Reshaping a nanobody against the sigma factor SigS

The surface that this nanobody covered on SigS, an RNA polymerase sigma factor from Cytophagales, was mostly helical. It offered a stretch of aromatic and aliphatic side chains, with glutamates and lysines among them.

Target sequence: MSFEKDFIKTIQEKSGIINSICSAYFPKLDDFKDARQDVILQLWRSFPTFRSESKISTWIYKVALNTIIAKSKKVQKHKLNEPISQAHIDQISSSTDLLADGTQEFTWLVSKLDDCDKGIFMLLVEGYTNKEIALILNLTATNVSTRLNRLKNKLKDRYLNEYK

Starting nanobody: QVQLQESGGGLVEAGGSLRLSCLGSGLGSRQYTMGWFRQAPGKEREFVASIFTVLGIPNYADSVKGRFTISRDNAKNTVYLQMSSLKPEDTAVYYCAGSSPHSPRVWGQGTQVTVSS

A model of the two together, with the target as the first chain:
């Protein structure tokens, strides 16, 4: 019980990160809700083994981005080690369902990027280094650097086209 | 809550220079874009300049291109607007704004820039 309450509190406090990632990849409401549910379940699955040596936000980014990228490849839908109740999932979801103007603008900005480049850019915005991004996304540092060069040009074009 | 604090406004003669600063503080979410808008009395707020903070990509309104330079110091979460060759029509309240994937767009309180002839 306290273990489950600790998880729910943690996810509720960080729900903005989860919502931002899910909305960037799945703008349609039904797909967004499916993605968010999958992310919460994967966070639950890894919560018992989550080590407090990393920041909670880094853990959430790692789990959420890898879950969503795998979902885009249609490879997932695995059992949880210890199921979390649907009532707990609903409680988390109901407290975190707001989309802000900044979130919508951000989603538009990245909407044409492939799934990997979206992940790279989100981590870059949060201040992660190329090495950290590579570790989180299971990419090489060279691959991250190559994608960042290409990403810079794509985002420059969108940003300068007065989408504001 | 993220808060933006402008500084560096004041009175300056035409042709002069002034540097505005915008310090971001609060809840720790980085702004992926920070920028400046201005509003003269009786006019609508208008875009001046912005910067994609993590990539350093600036954007300028046509009226200020070549005269204003936007820059950032991500370590301090601070954005600067270097204004040169100032004209009386640059007189306005200058507002800092920031955008984040996790929160609504945030505005500062504004700083007055007055360019005298």
């Amino acid at each position: 019980m306290s273990f489950e309450k600790d998880f729910i509190k943690t996810i509720q406090e960080k729900s903005g990160i989860i919502n931002s990632i899910c909305s960037a990849y799945f703008p349609k409401l039904d797909d967004f809700k499916d993605a968010r549910q999958d992310v919460i379940l994967q966070l639950w699955r890894s919560f018992p083994t989550f080590r407090s040596e990393s920041k909670i936000s880094t853990w959430i980014y790692k789990v959420a981005l890898n879950t969503i990228i795998a979902k885009s490849k249609k490879v997932q839908k695995h059992k949880l080690n210890e199921p979390i109740s649907q009532a707990h999932i609903d409680q988390i979801s109901s407290s975190t369902d707001l989309l802000a103007d900044g979130t919508q603008e951000f989603t538009w900005l990245v909407s044409k990027l492939d799934d990997c480049d979206k992940g790279i850019f989100m981590l870059l915005v949060e201040g992660y280094t190329n090495k950290e991004i590579a570790l989180i996304l299971n990419l090489t540092a060279t691959n991250v650097s190559t994608r960042l060069n290409r990403l810079k040009n794509k985002l420059k074009d969108r940003y300068l086209n007065e989408y504001k | 809550q993220v808060q933006l604090q402008e500084s560096g406004g004041g009175l300056v003669e035409a042709g002069g220079s002034l540097r505005l600063s915008c310090l971001g503080s609060g809840l720790g979410s980085r702004q992926y874009t920070m920028g400046w808008f201005r509003q003269a009395p009786g006019k609508e707020r208008e875009f001046v300049a912005s910067i994609f903070t993590v990539l350093g990509i600036p954007n300028y309104a046509d009226s200020v291109k070549g005269r204003f330079t936007i820059s950032r110091d991500n370590a301090k979460n601070t954005v600067y607007l270097q204004m040169s060759s100032l004209k009386p029509e640059d007189t306005a309240v200058y507002y800092c704004a920031g955008s984040s994937p996790h929160s609504p767009r945030v505005w500062g309180q504004g700083t007055q820039v007055t360019v005298s002839s």

Residues are numbered sequentially along each chain, without an antibody numbering scheme. The structures and every rise or fall in binding were computed, and none was checked by experiment.

In the starting model, the nanobody's first binding loop, CDR1, lay against target F106, L109 and V125. CDR2 covered the area around target F121 and Y159, while CDR3 reached target E105 and E126. Each mutant was made from the best design so far, called the template.

Mutant 1. P101S weakened predicted binding and was dropped. This CDR3 proline had rested against target F106 and V125, and with serine the nanobody could not be placed reliably. A small polar side chain probably covered those hydrophobic residues poorly, and it may also have loosened the loop.

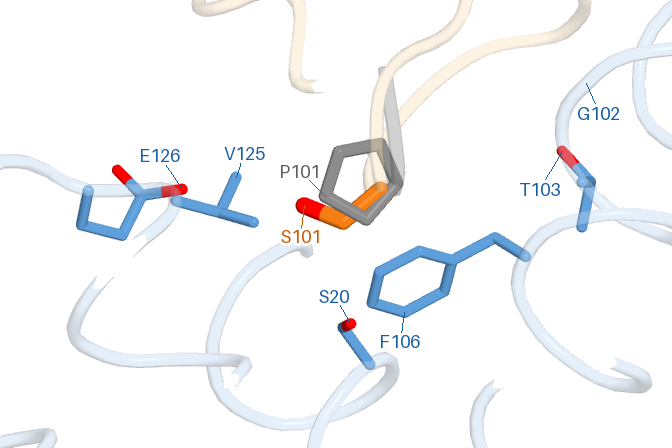
P101S near target F106 and V125, with the old side chain in gray, the new one in orange and target residues in blue. These views use one predicted model apiece and draw its polar contacts as dashes; only those that persist from model to model count as bonds in the text.

Mutant 2. With R105W, computed binding went down sharply. The CDR3 arginine had formed a salt bridge with target E105, which a neutral tryptophan cannot do. No dependable structure emerged, but this lone replacement suggested that the charge pair mattered, that the bulky ring did not fit, or both.

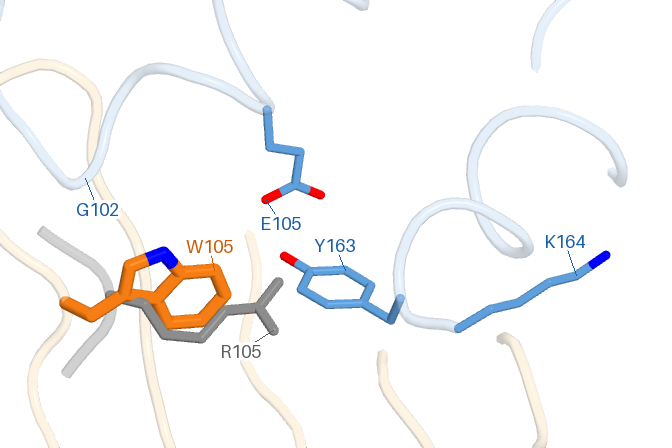
R105W beside target G102, E105, Y163 and K164.

Mutant 3. V54L+S99D+H102G ranked lower than the template. Binder V54 had touched target L124 and V125, S99 had hydrogen-bonded to target E105, and H102 to target Y61 and E126. Aspartate may have been repelled by E105, and glycine had no side chain to replace the histidine's bonds, but the mutant's position was too uncertain to tell.

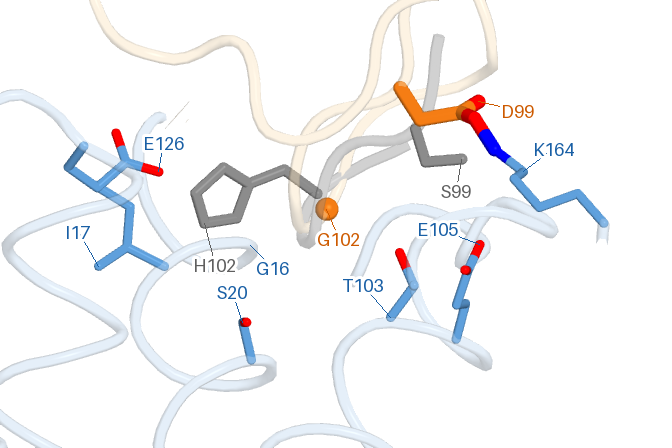
H102G and S99D with target I17, S20, E105 and E126.

Mutant 4. P104G strengthened predicted binding and became the template. The CDR3 proline had only grazed target A100, D101 and G102, whereas glycine made a backbone-to-backbone hydrogen bond with G102. Glycine has an amide hydrogen and a flexibility that proline lacks, either of which could have helped the loop settle.

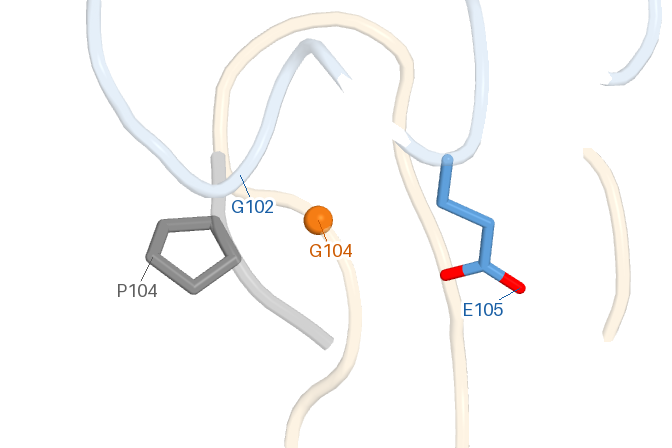
P104G near target G102 and E105, with the old binder laid onto the new pose.

Mutant 5. Computed binding went up with F52L+P58T+H102S, and all three were carried forward. In CDR2, L52 kept the phenylalanine's contacts with target L155 and Y159 but lost L109, while T58 brushed target L160. In CDR3, S102 gave up a hydrogen bond to target E126. Elsewhere, binder Y32 and T33 gained hydrogen bonds to target E105 and Y159, respectively, so the benefit may have been indirect.

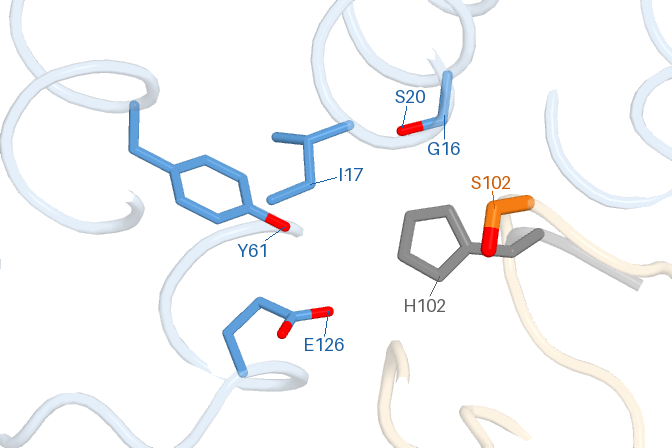
H102S among target G16, I17, S20, Y61 and E126.

Mutant 6. N59W+G104H+R105M gave weaker predicted binding. The nanobody shifted, with W59 lying against target Y159 instead of L160, and H104 and M105 engaging target D101. These new contacts apparently did not make up for losses that included the salt bridge to target E105 and the hydrogen bond from binder S50 to target Y159.

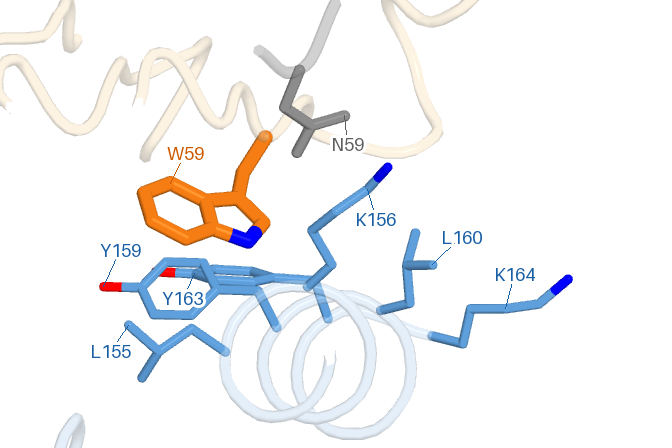
N59W alongside target Y159, L160 and Y163.

Mutant 7. R30K+T53L+V54A ranked higher and took over as the template. K30 in CDR1 retained only target E126 from the arginine's contacts, A54 in CDR2 retained only target L124, and position 53 had no lasting contact before or after. These local changes did not explain the gain. New hydrogen bonds from the backbone of binder L52 to target Y159, and from binder N59 to the backbone of target L160, hinted at a better-seated CDR2.

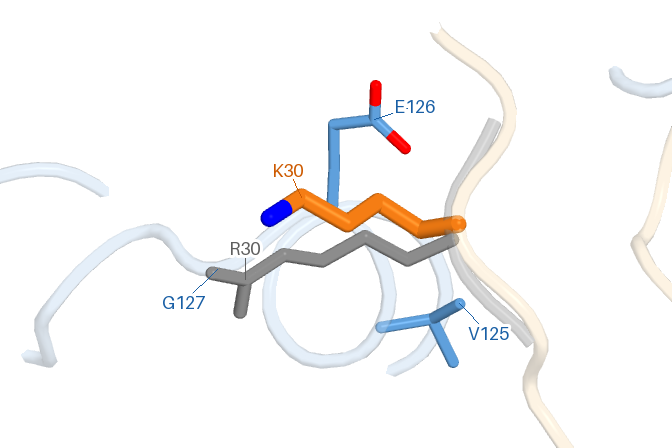
R30K next to target V125, E126 and G127.

Mutant 8. Predicted binding was much weaker for L55T+P101V+S102P. Binder L55 had covered target F121 and L124, and the shorter, more polar threonine reached neither. V101 kept target F106 but lost V125, P102 made only glancing contacts, and the nanobody shifted. Lost hydrophobic cover was a plausible cause, though moving the proline could also have strained CDR3.

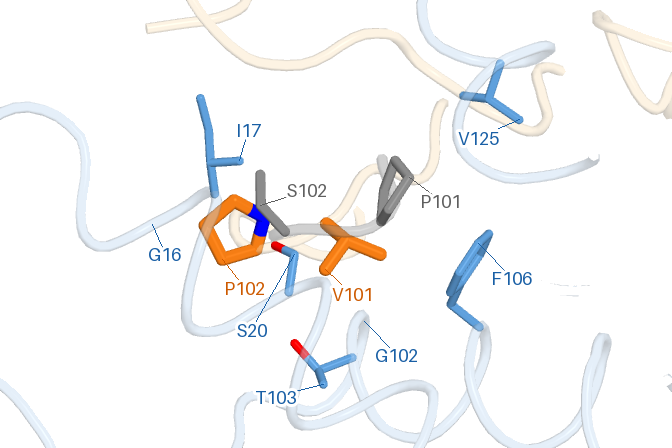
P101V and S102P with target G16, S20, F106 and V125.

Mutant 9. Y32R+L52E+R105I ranked far lower, and no trustworthy placement was found. Binder Y32 had sat on target F106, L109 and V125, and L52 on target F121 and Y159. The replacements put charges where the target was hydrophobic and removed the charge that had paired with target E105, so any of them could have hurt.

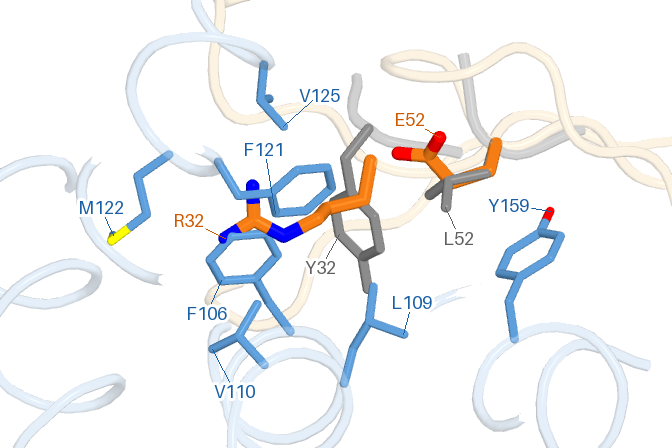
Y32R and L52E near target F106, L109, F121 and Y159, with the mutant laid onto the template's pose.

Mutant 10. I51W+L52H+S99H sent computed binding steeply down. In a shifted pose, W51 had no stable contact, and binder positions 51 and 52 both lost their backbone hydrogen bonds to target Y159, while binder T33 let go of that tyrosine too. H99 bonded to target G102 instead of E105. The larger side chains seemed to have unseated the network around Y159.

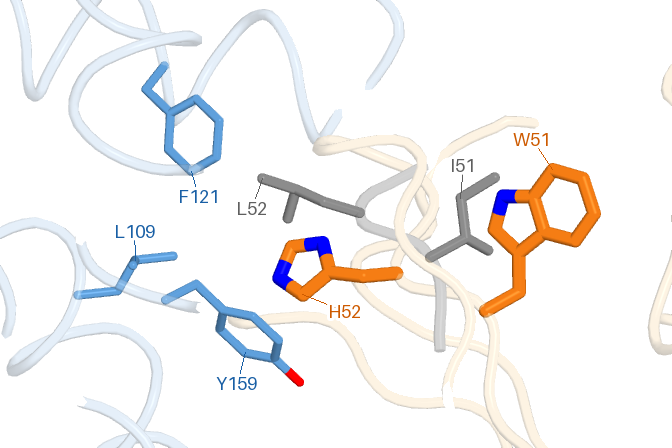
L52H and I51W with target L109, F121 and Y159.

Mutant 11. A54V+L55F+T58P left predicted binding about the same, and the template was retained. In CDR2, V54 added contacts with target F121 and V125, F55 added target L151, and P58 skimmed target L160 as threonine had. Hydrogen bonds elsewhere were both gained and lost, and the extra hydrophobic contact came with no net benefit.

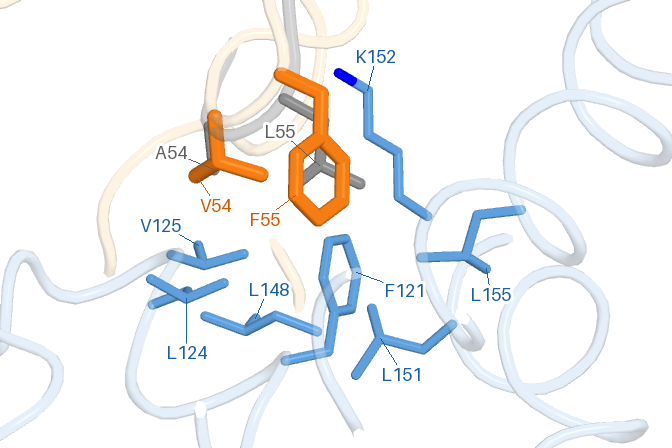
L55F and A54V beside target F121, L124, V125 and L151.

Mutant 12. Y32I+T33I+R105H fell far down the ranking. In CDR1, I32 no longer reached target L109, and I33 lacked the hydroxyl that had bonded to target Y159. H105 still hydrogen-bonded to target E105, but a mostly neutral histidine was probably a poor substitute for arginine's salt bridge.

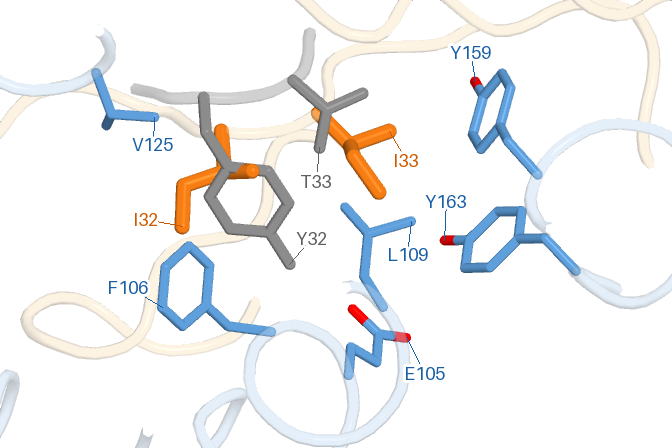
Y32I and T33I with target F106, L109, Y159 and Y163.

Mutant 13. For S50N+L55M+R105Y, predicted binding was far weaker. The CDR2 changes looked mild, since N50 kept a hydrogen bond to target Y159 and M55 kept the leucine's contacts while adding target L151. Y105, however, reduced the salt bridge with target E105 to a hydrogen bond, and binder T33 lost its bond to Y159. Those losses were the likelier causes.

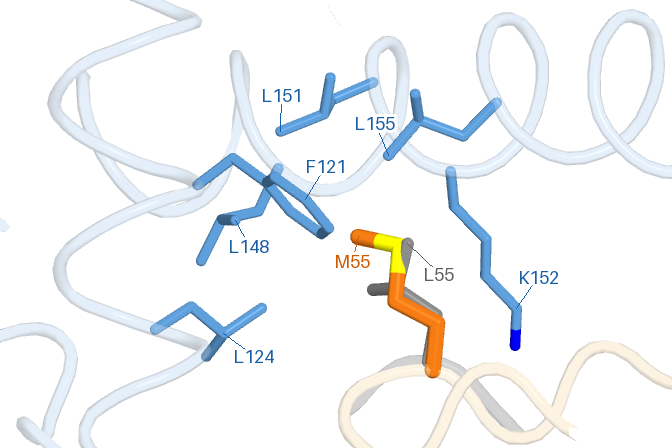
L55M against target F121, L124, L151 and K152.

Mutant 14. Computed binding dropped a long way with K30S+N59D+S102G. Binder D59 traded target L160 for a salt bridge with K164, S30 moved from target E126 to F106, and the new glycine made no lasting contact. As the nanobody shifted, its Y32 left target F106, L109 and V125. The added charge pair apparently could not compensate for uncovering that patch.

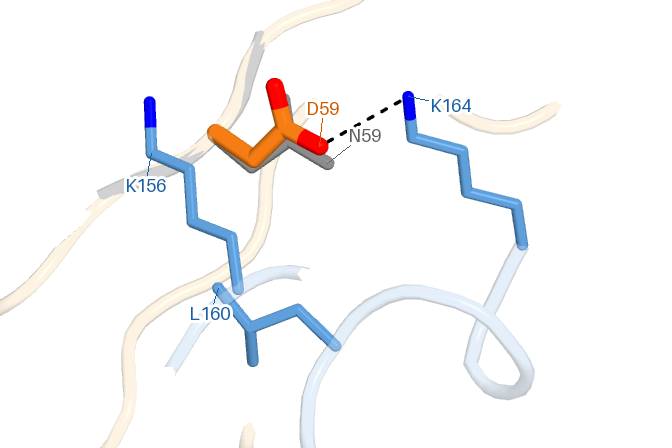
N59D near target K156, L160 and K164, with the old binder laid onto the new pose.

Mutant 15. Y32E+L52F+R105P ranked much lower, without a reliable model of the complex. Phenylalanine had served at binder position 52 in earlier templates, so suspicion fell on the other replacements. Glutamate would suit the hydrophobic patch around target F106 poorly, and proline could not pair with target E105.

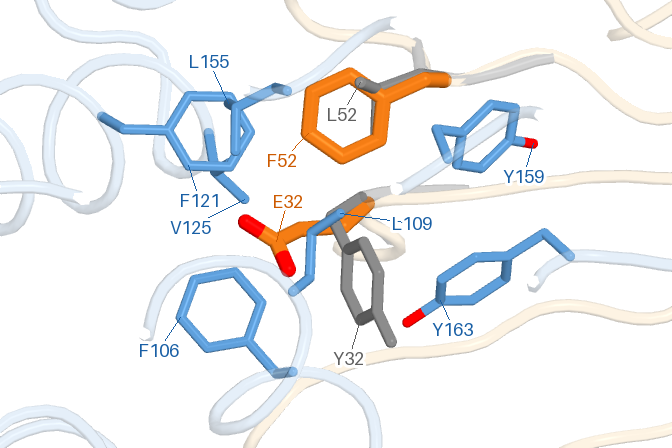
Y32E and L52F near target F106, L109, F121 and Y159, with the mutant laid onto the template's pose.

Mutant 16. T33Y+I57W+P101R made predicted binding stronger and became the template. Binder R101 preserved the proline's contacts with target F106 and V125, added M122, hydrogen-bonded to S20 and Y61, and formed a salt bridge with E126. W57 extended the isoleucine's footprint on target K152 and K156 to L155 and Y159. Y33 lay against target Y159 and Y163, though without the threonine's hydrogen bond. Arginine's long carbon stem and charged tip seemed well matched to its mixed site, but its share of the gain was not isolated.

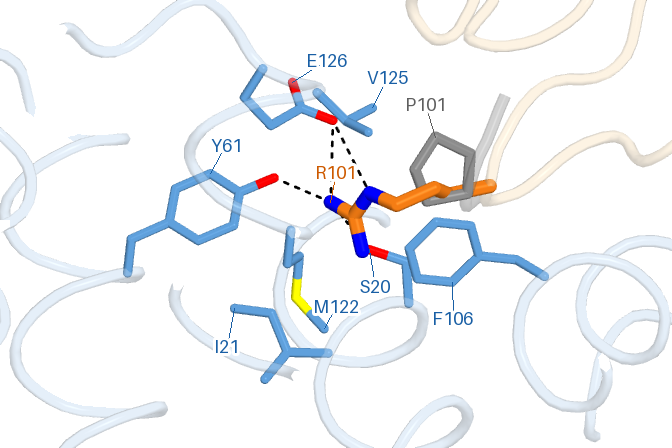
P101R among target S20, Y61, F106, M122, V125 and E126.

Mutant 17. With Y33E+T58P+R101P, computed binding went far down. The nanobody adopted a different pose, in which P101 met target E105 and W108 and made none of the arginine's contacts. E33 lost target Y163, and P58 lost the threonine's faint contacts. Both prolines had appeared in earlier templates, so the fall may have reflected the glutamate beside target aromatics as well as the missing arginine.

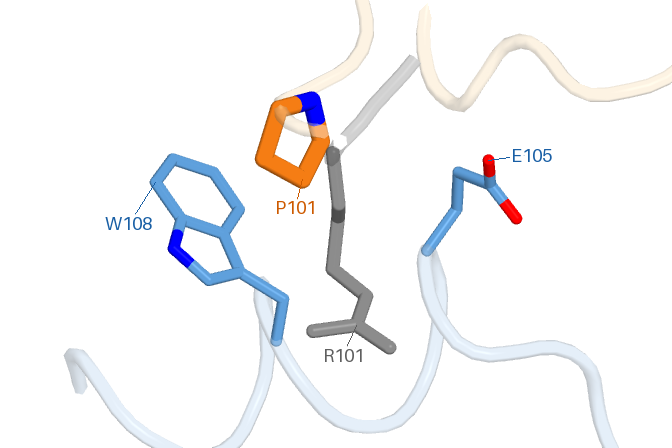
R101P with target E105 and W108, with the old binder laid onto the new pose.

The best design overall was mutant 16, which ranked far higher than the starting nanobody and had a confidently predicted interface. It carried R30K+T33Y+F52L+T53L+V54A+I57W+P58T+P101R+H102S+P104G.

Final sequence: QVQLQESGGGLVEAGGSLRLSCLGSGLGSKQYYMGWFRQAPGKEREFVASILLALGWTNYADSVKGRFTISRDNAKNTVYLQMSSLKPEDTAVYYCAGSSRSSGRVWGQGTQVTVSS

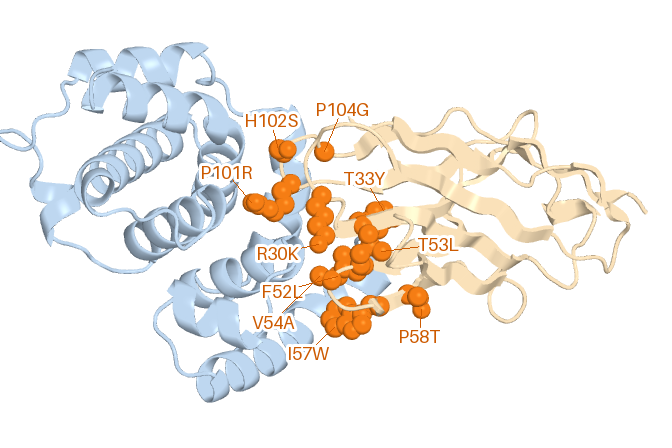
The whole final complex, with the target in pale blue, the binder in pale orange and side chains that differ from the start as orange spheres.

Against this surface, the predictions favored a CDR3 that met the target's glutamates with arginines. Binder R105 paired with target E105, supported by a hydrogen bond from S99, and every mutant that replaced R105 ranked lower, although only tryptophan was tested alone. At binder position 101, the favored design had an arginine that covered target F106 and V125 while reaching E126. Glycine was preferred to proline at binder position 104.

In the other loops, the predictions favored aromatic and aliphatic cover: binder Y32 over target F106, L109 and V125, L55 on target F121, and Y33, L52 and W57 around target Y159, with the small polar S50 and N59 supplying hydrogen bonds. These preferences came from combined replacements and were less certain, especially for Y32, which was never changed without R105. The changes to avoid, by these predictions, were removing the charge at binder position 105, shrinking 101 to serine, and placing charges at 32, 33 or 52, where they would face the target's hydrophobic side chains.